# Nanobody edits against a DUF4145 domain-containing protein

The target is a DUF4145 domain-containing protein from Berkelbacteria bacterium.

Target sequence: MMKFLLGLLGFKSRSNFKKVDWLAVDVKLRQFNQMSLSADQATKKQLLIQADNLVDQILKQSSTRGQTMGERLKALRSILPSKLYSRLWQAHIKRNELVHESDSFVADWEIQKHLQSFKEAIEYLRGR

Starting nanobody, numbered sequentially along the chain: EVQLAESGGGLVEPGGSLRLSCAASGRISSIDSMGWGRQAPGKQRELVATINSKGKTGYVDSVKGRFTISRDNAKNTVYLQMNSLKPEDTAVYYCNAREYVSDTSYRLSWGQGTQVTVSS

Predicted starting complex, target first:
């Protein structure tokens, strides 16, 4: 009975990160490392935009619930540690600024902070 | 909330220097980063420089090597040292602060601005 009840609760979670094409994810992560060496603002902006998109591709491939990326990110609240969840959202908010504001700017410390947040979230989901 | 007060603007000749100050008060423990933006007449506001709580800095290319952002934690004040000023640096300069308000949101606060005019 206890195993059956826990199985029902786990079923409500419904994400399966083993479905994700982790080889393709690794190719993208290597690309991000190369992009992070650039001094060019356009490359820095694209790095954060592409890292954010990679997280959402992982969530879609895992069948994480949600009709929008924001909803899928909210579904990670019950999966990620609280501090990592907040850091992932901070990275996503920065990506939104870069997409919606024509005079946006990305400092090197922002690249380091947010790329690390994306990478840590991705690696956490990999080990699920 | 965070309150920001800028000072140090003025009129200066090309090649000259100015130092802007921004004093932060109120709930300052939640500040993730501070910075400076500027708005020239007829243009959109642009970010110029940032500094985070660990003292790491960042600059737009047009000011690298000429402008330096720094902080004095004892005074809760951020400075912008502007050297080798050019007429295209003429703008209203605004201090900003980015702070956590929840797991999923930031607040971006701006000061009232200080005028910098570079003219012969």
């Amino acid at each position: 009975m206890m195993k059956f009840l826990l199985g029902l609760l786990g079923f409500k979670s419904r994400s399966n990160f083993k479905k994700v094409d982790w080889l393709a994810v690794d190719v993208k992560l290597r690309q991000f490392n190369q992009m992070s060496l650039s001094a060019d603002q356009a490359t820095k902006k694209q790095l954060l935009i592409q890292a954010d998109n990679l997280v959402d591709q992982i969530l879609k491939q895992s069948s994480t619930r949600g009709q929008t990326m924001g909803e899928r990110l909210k579904a990670l609240r019950s999966i990620l540690p609280s501090k990592l969840y907040s850091r992932l959202w901070q990275a996503h908010i920065k990506r939104n600024e870069l997409v919606h504001e024509s005079d946006s700017f990305v400092a090197d410390w922002e690249i380091q902070k947010h790329l690390q947040s994306f990478k840590e979230a991705i690696e956490y989901l990999r080990g699920r | 909330e965070v309150q920001l007060a800028e000072s140090g603007g003025g009129l200066v000749e090309p090649g000259g220097s100015l130092r802007l100050s921004c004093a932060a008060s109120g709930r300052i423990s939640s500040i993730d980063s501070m910075g400076w933006g500027r708005q020239a007449p007829g243009k959109q506001r642009e970010l110029v420089a940032t500094i985070n709580s660990k003292g790491k800095t960042g600059y737009v290319d047009s000011v690298k090597g000429r402008f330096t952002i720094s902080r004095d934690n004892a005074k809760n004040t951020v400075y912008l040292q502007m050297n080798s000023l050019k007429p295209e640096d003429t703008a209203v300069y605004y201090c900003n602060a980015r702070e956590y308000v929840s797991d999923t949101s930031y607040r971006l606060s701006w000061g009232q601005g200080t005028q910098v005019t570079v003219s012969s």

All structures and effects of edits described here are computed predictions, not measurements.

## Round 1: D to L at position 32, Y to R at position 59

Together, these edits appear to impair predicted binding severely. In the starting design, the first baseline, binder D32 in CDR1 forms a salt bridge with target K113, while Y59 in CDR2 grazes target F105. The variant cannot be placed reliably on the target, and this round alone cannot separate the two edits.

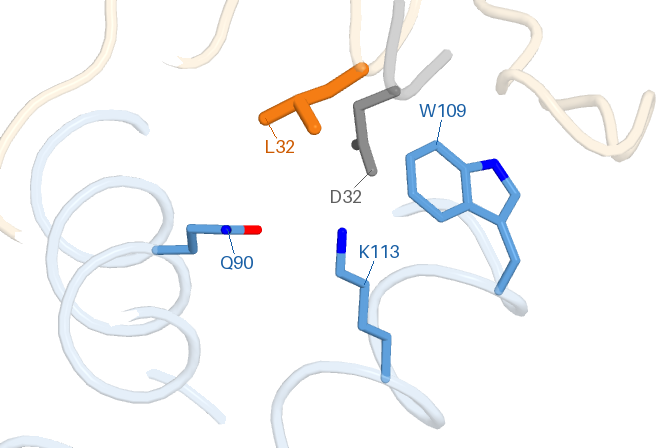
D to L at position 32, with the old side chain gray, the new one orange, and target Q90, W109 and K113 blue. In every panel, a dashed line is a polar contact in that particular model; the description keeps to bonds found in a majority of the models.

## Round 2: D to L at position 32

Modelling this edit alone suggests far poorer binding, again with no dependable pose. Leucine cannot pair with the charge of target K113, so the lost salt bridge is a likely cause. The baseline keeps D32.

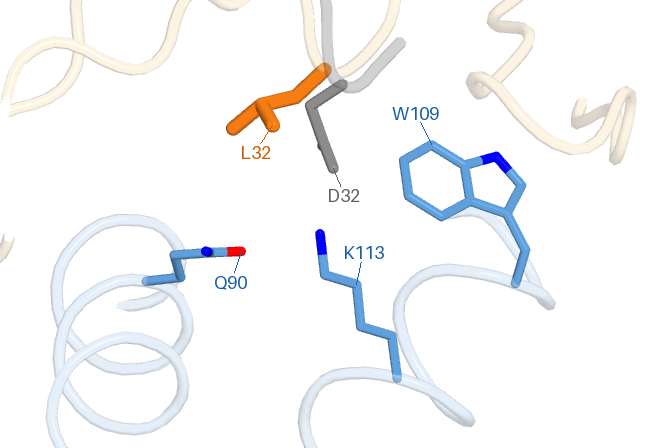
D to L at position 32, beside target Q90, W109 and K113.

## Round 3: Y to V at position 59

This CDR2 edit boosts predicted affinity and enters the baseline. Valine, like tyrosine, only brushes target F105, while binder Y106 loses its hydrogen bond and packing with target Q90. These contacts do not explain the gain.

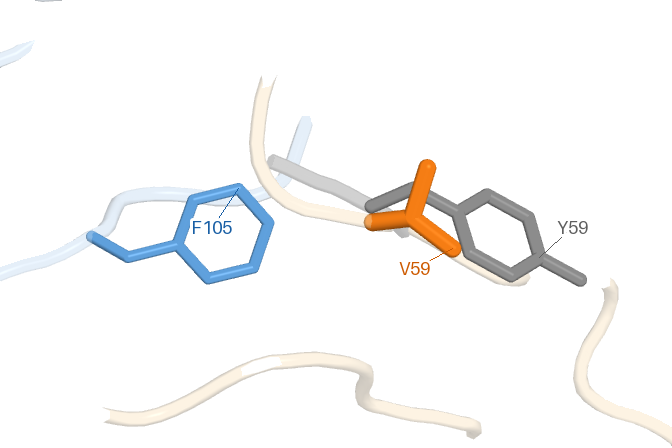
Y to V at position 59, beside target F105.

## Round 4: D to I at position 32

Once isoleucine is introduced, the nanobody is predicted to bind far more weakly, so D32 stays. The salt bridge to target K113 gives way to a glancing contact, and binder D103 loses a hydrogen bond to target S86. Both hydrophobic replacements point to a need for the negative charge.

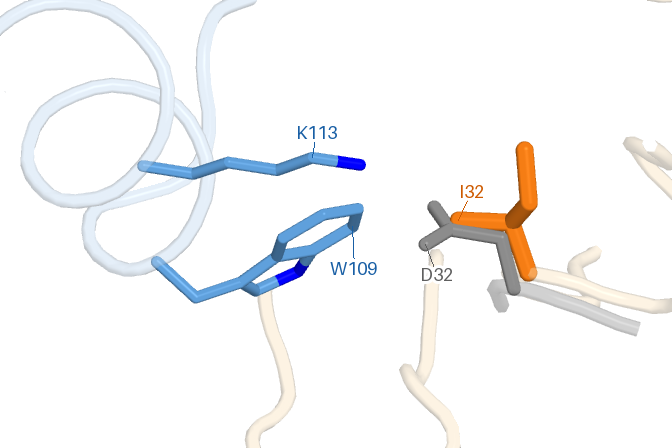
D to I at position 32, beside target W109 and K113.

## Round 5: K to D at position 56, D to Q at position 103

For the binder carrying both edits, predicted association is favored over the baseline, and both are carried forward. In CDR2, position 56 rests against target W109 before and after. In CDR3, Q103 keeps the aspartate's packing on target Y85 and S86 and its hydrogen bond to S86, and adds hydrogen bonds to the side chain and backbone of target S82. The longer amide, which can donate as well as accept hydrogen bonds, may suit this helix, but neither edit can be credited alone.

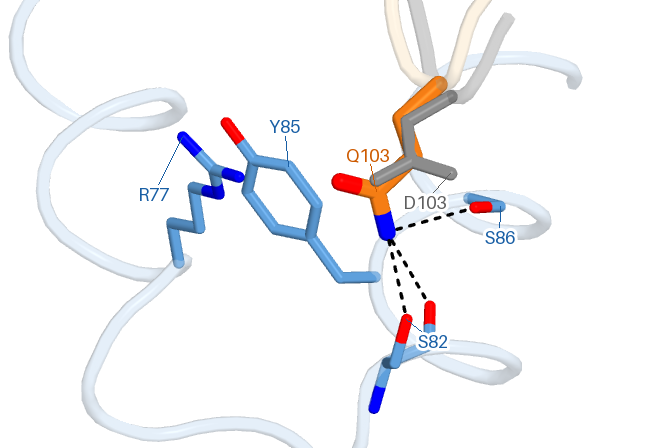
D to Q at position 103, beside target R77, S82, Y85 and S86.

## Round 6: R to Y at position 98

This CDR3 edit appears to damage predicted binding badly and is dropped. Binder R98 forms a salt bridge with target E97, despite lying near the like charge of target K94. The tyrosine variant has no trustworthy pose, suggesting that the bridge matters more than any repulsion.

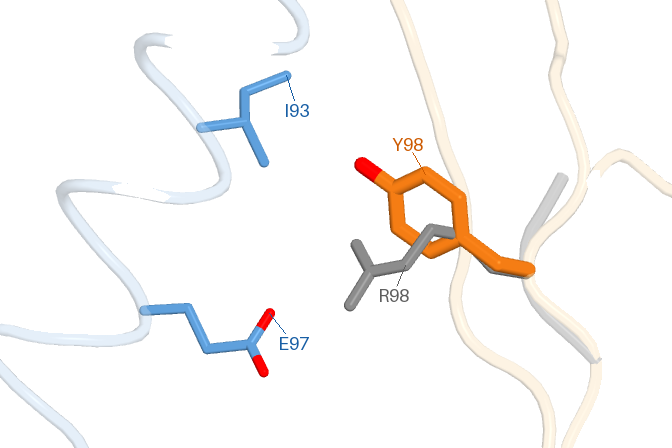
R to Y at position 98, overlaid on the earlier design's pose, with target I93 and E97.

## Round 7: I to W at position 51, D to A at position 56

Modelling these CDR2 edits suggests much poorer binding, and neither is kept. Binder I51 skims target W109, whereas W51 makes no stable target contact. A56 still packs against W109, as D56 does. The bulky tryptophan may disturb the loop, or the aspartate may be missed, but the effects cannot be separated.

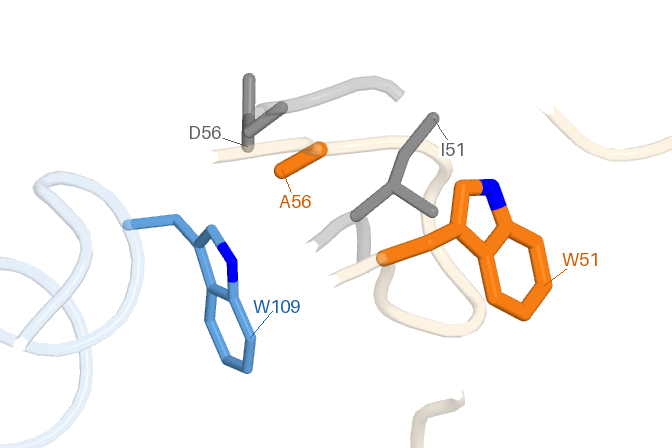
I to W at position 51 and D to A at position 56, beside target W109.

## Round 8: T to H at position 104

This CDR3 edit leaves predicted affinity about the same, so T104 stays. Histidine retains the threonine's packing against target Y85 and W89, reaches target K74, and hydrogen bonds to target R77 and Y85. The added contacts bring no evident gain, perhaps because burying polar groups has its own cost.

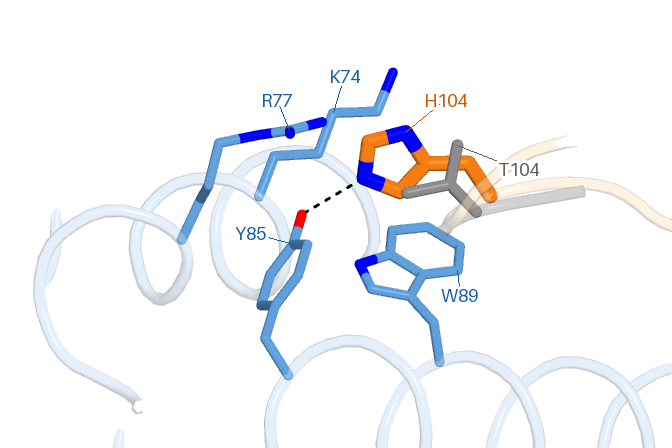
T to H at position 104, beside target K74, R77, Y85 and W89.

## Round 9: Y to L at position 106

Once leucine is introduced, the nanobody becomes a tighter predicted binder and the new baseline. Both side chains pack against target I93 from CDR3, and the tyrosine's hydrogen bond to target Q90 is already lost in round 3. A compact aliphatic group may simply fit the isoleucine better.

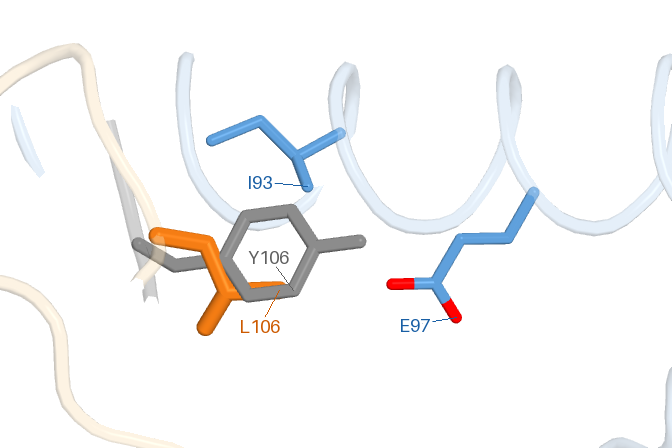
Y to L at position 106, beside target I93 and E97.

## Round 10: D to E at position 56

For the binder carrying glutamate, predicted association is on par with the baseline, which keeps D56. Either acid lies against target W109, so the site seems to tolerate the extra length.

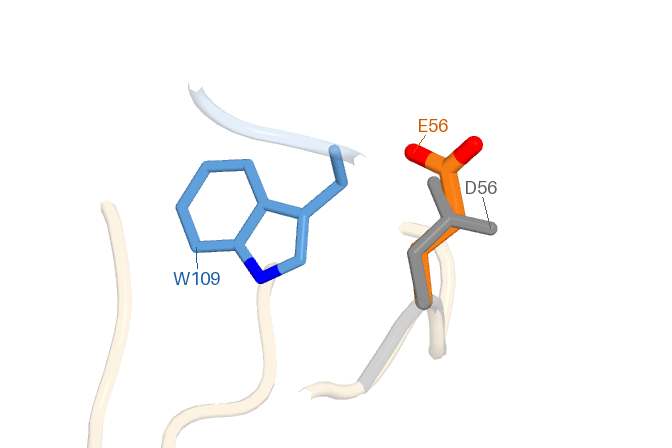
D to E at position 56, beside target W109.

## Round 11: Y to W at position 100

This CDR3 edit appears to impair predicted binding and is not kept. Binder Y100 packs against target Q90 and I93, whereas W100 lies on S86 and Q90. Elsewhere, binder D32 gains a hydrogen bond to target Q90, binder L106 packs against that same residue, and the backbone of binder Q103 hydrogen bonds to target S86. Losing the ring's hydrophobic contact with I93 may outweigh these additions.

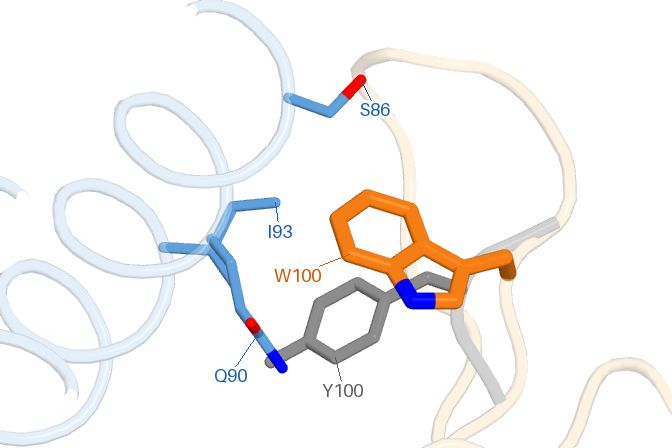
Y to W at position 100, beside target S86, Q90 and I93.

## Round 12: Q to D at position 103

Modelling this reversal suggests essentially unchanged binding, and Q103 stays. Aspartate gives up the hydrogen bonds to target S82 but forms a salt bridge with target R77 and still contacts Y85 and S86. Binder T104 loses its packing on target Y85. The two polar arrangements look comparable, hinting that position 56 contributes to the gain in round 5, although the baseline has since changed.

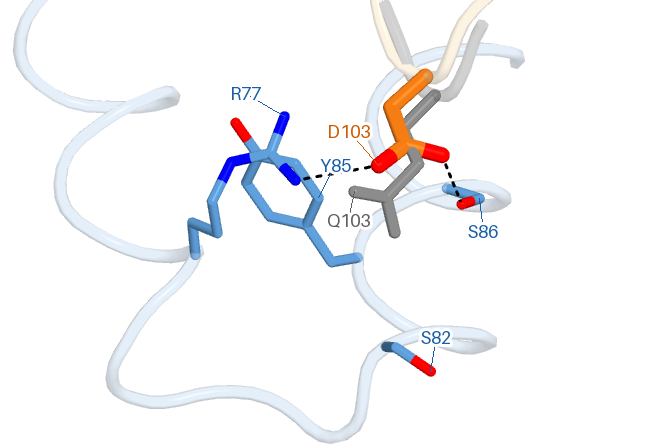
Q to D at position 103, beside target R77, S82, Y85 and S86.

## Round 13: N to S at position 52

This CDR2 edit spares predicted affinity without improving it, so N52 remains. Serine packs against target W109 as asparagine does, suggesting that this contact does not need the amide.

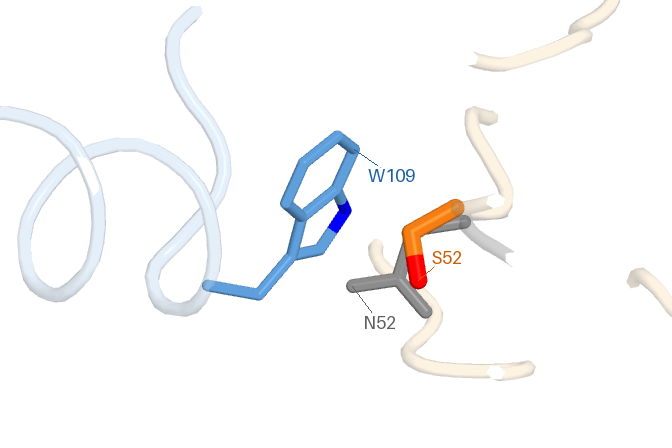
N to S at position 52, beside target W109.

## Round 14: Q to W at position 103

Once tryptophan is introduced, the nanobody is expected to bind more weakly, and the baseline stands. The ring lies against target S82, Y85 and S86 without the glutamine's hydrogen bonds, and binder T104 no longer packs on Y85. Aspartate loses that T104 contact too, at no apparent cost, so the missing polar bonds or the added bulk are likelier causes.

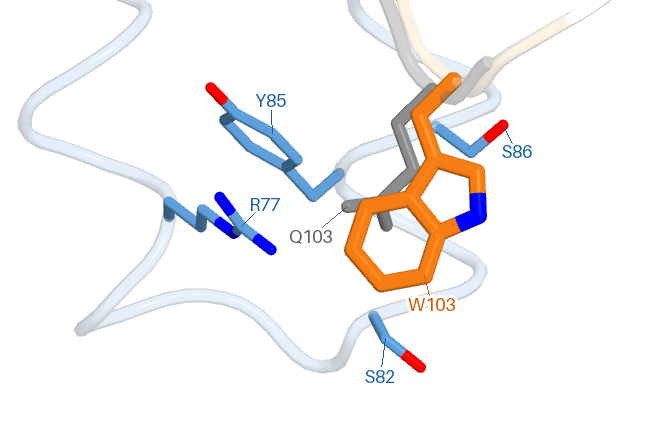
Q to W at position 103, beside target R77, S82, Y85 and S86.

## Round 15: G to P at position 58

For the binder carrying proline, predicted association is strongly disfavored relative to the baseline, which keeps G58. This CDR2 glycine lightly touches target F105, A107 and W109, while the variant cannot be positioned with confidence. Proline adds bulk and restricts the backbone, either of which could prevent a close approach.

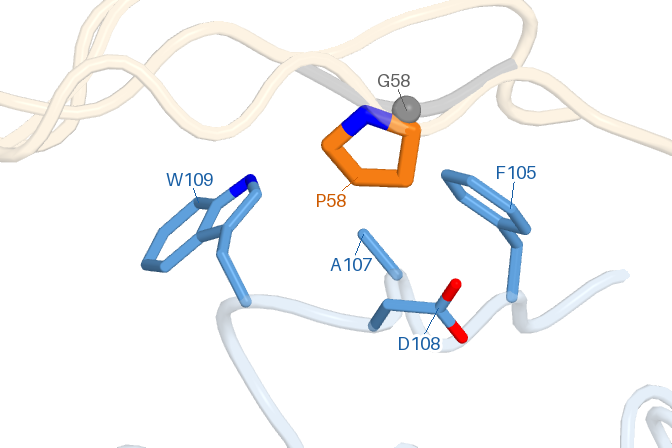
G to P at position 58, overlaid on the earlier design's pose, with target F105, A107, D108 and W109.

## Round 16: T to M at position 57, G to M at position 58

These CDR2 edits appear to weaken predicted binding greatly, and both are dropped. In the baseline, binder T57 grazes target W109, and G58 skims target F105, A107 and W109. The variant has no reliable pose. Crowding at position 58 would fit the proline result, though M57 may also contribute.

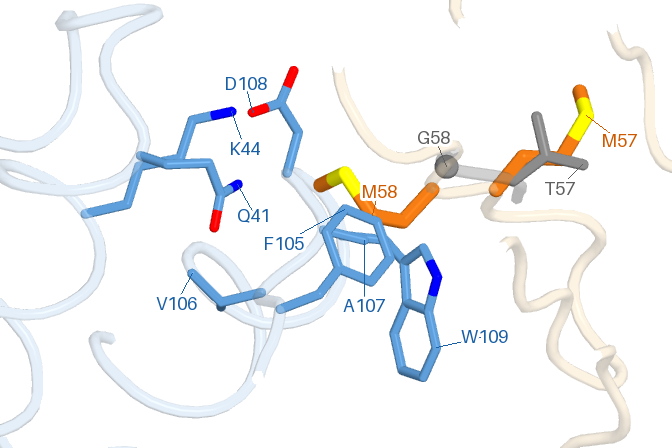
T to M at position 57 and G to M at position 58, overlaid on the earlier design's pose, with target residues including F105, A107 and W109.

## Round 17: R to Y at position 98

Modelling this edit on the baseline that now carries L106 again suggests far poorer binding, so R98 stays. Tyrosine cannot replace the salt bridge to target E97, and once more no credible pose emerges. The repeat supports a need for this charge pair.

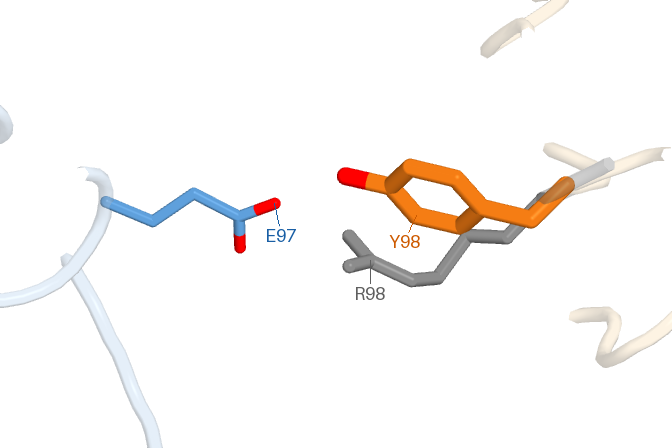
R to Y at position 98, overlaid on the earlier design's pose, with target E97.

## The final design

The best design is the baseline from round 9, combining K to D at position 56, Y to V at position 59, D to Q at position 103 and Y to L at position 106. It is predicted to bind far better than the starting nanobody, and its interface is modelled with confidence.

Final sequence: EVQLAESGGGLVEPGGSLRLSCAASGRISSIDSMGWGRQAPGKQRELVATINSKGDTGVVDSVKGRFTISRDNAKNTVYLQMNSLKPEDTAVYYCNAREYVSQTSLRLSWGQGTQVTVSS

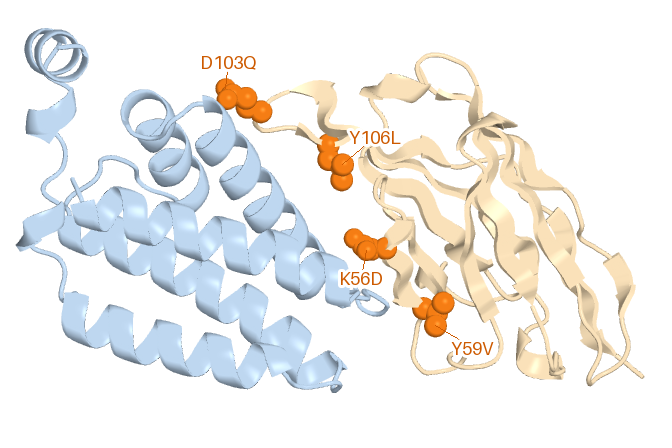
The whole final complex, with the target pale blue, the binder pale orange and the side chains that differ from the start as orange spheres.

## What this target wants from a binder

The predictions favor keeping two charge pairs: binder D32 with target K113, and binder R98 with target E97. They also favor nonpolar packing on target I93, with tyrosine preferred to tryptophan at binder position 100 and leucine to tyrosine at 106. Near target Y85 and S86, binder position 103 suits a polar glutamine or aspartate, while 104 accepts threonine or histidine against Y85 and W89.

Target W109 is met by binder S33, T50, N52 and D56, with serine tolerated at 52 and glutamate at 56. Binder framework residues L47 and V60 pack against target F105, and Q44 and E46 meet target S102 and D103, though these four positions are untested. In CDR2, the predictions favor glycine at 58 and valine over tyrosine at 59.

They disfavor hydrophobic replacements at binder position 32, tyrosine at 98, tryptophan at 100 or 103, and proline at 58. Bulky residues at 51, 57 and 58 are also suspect, although that evidence comes only from paired edits.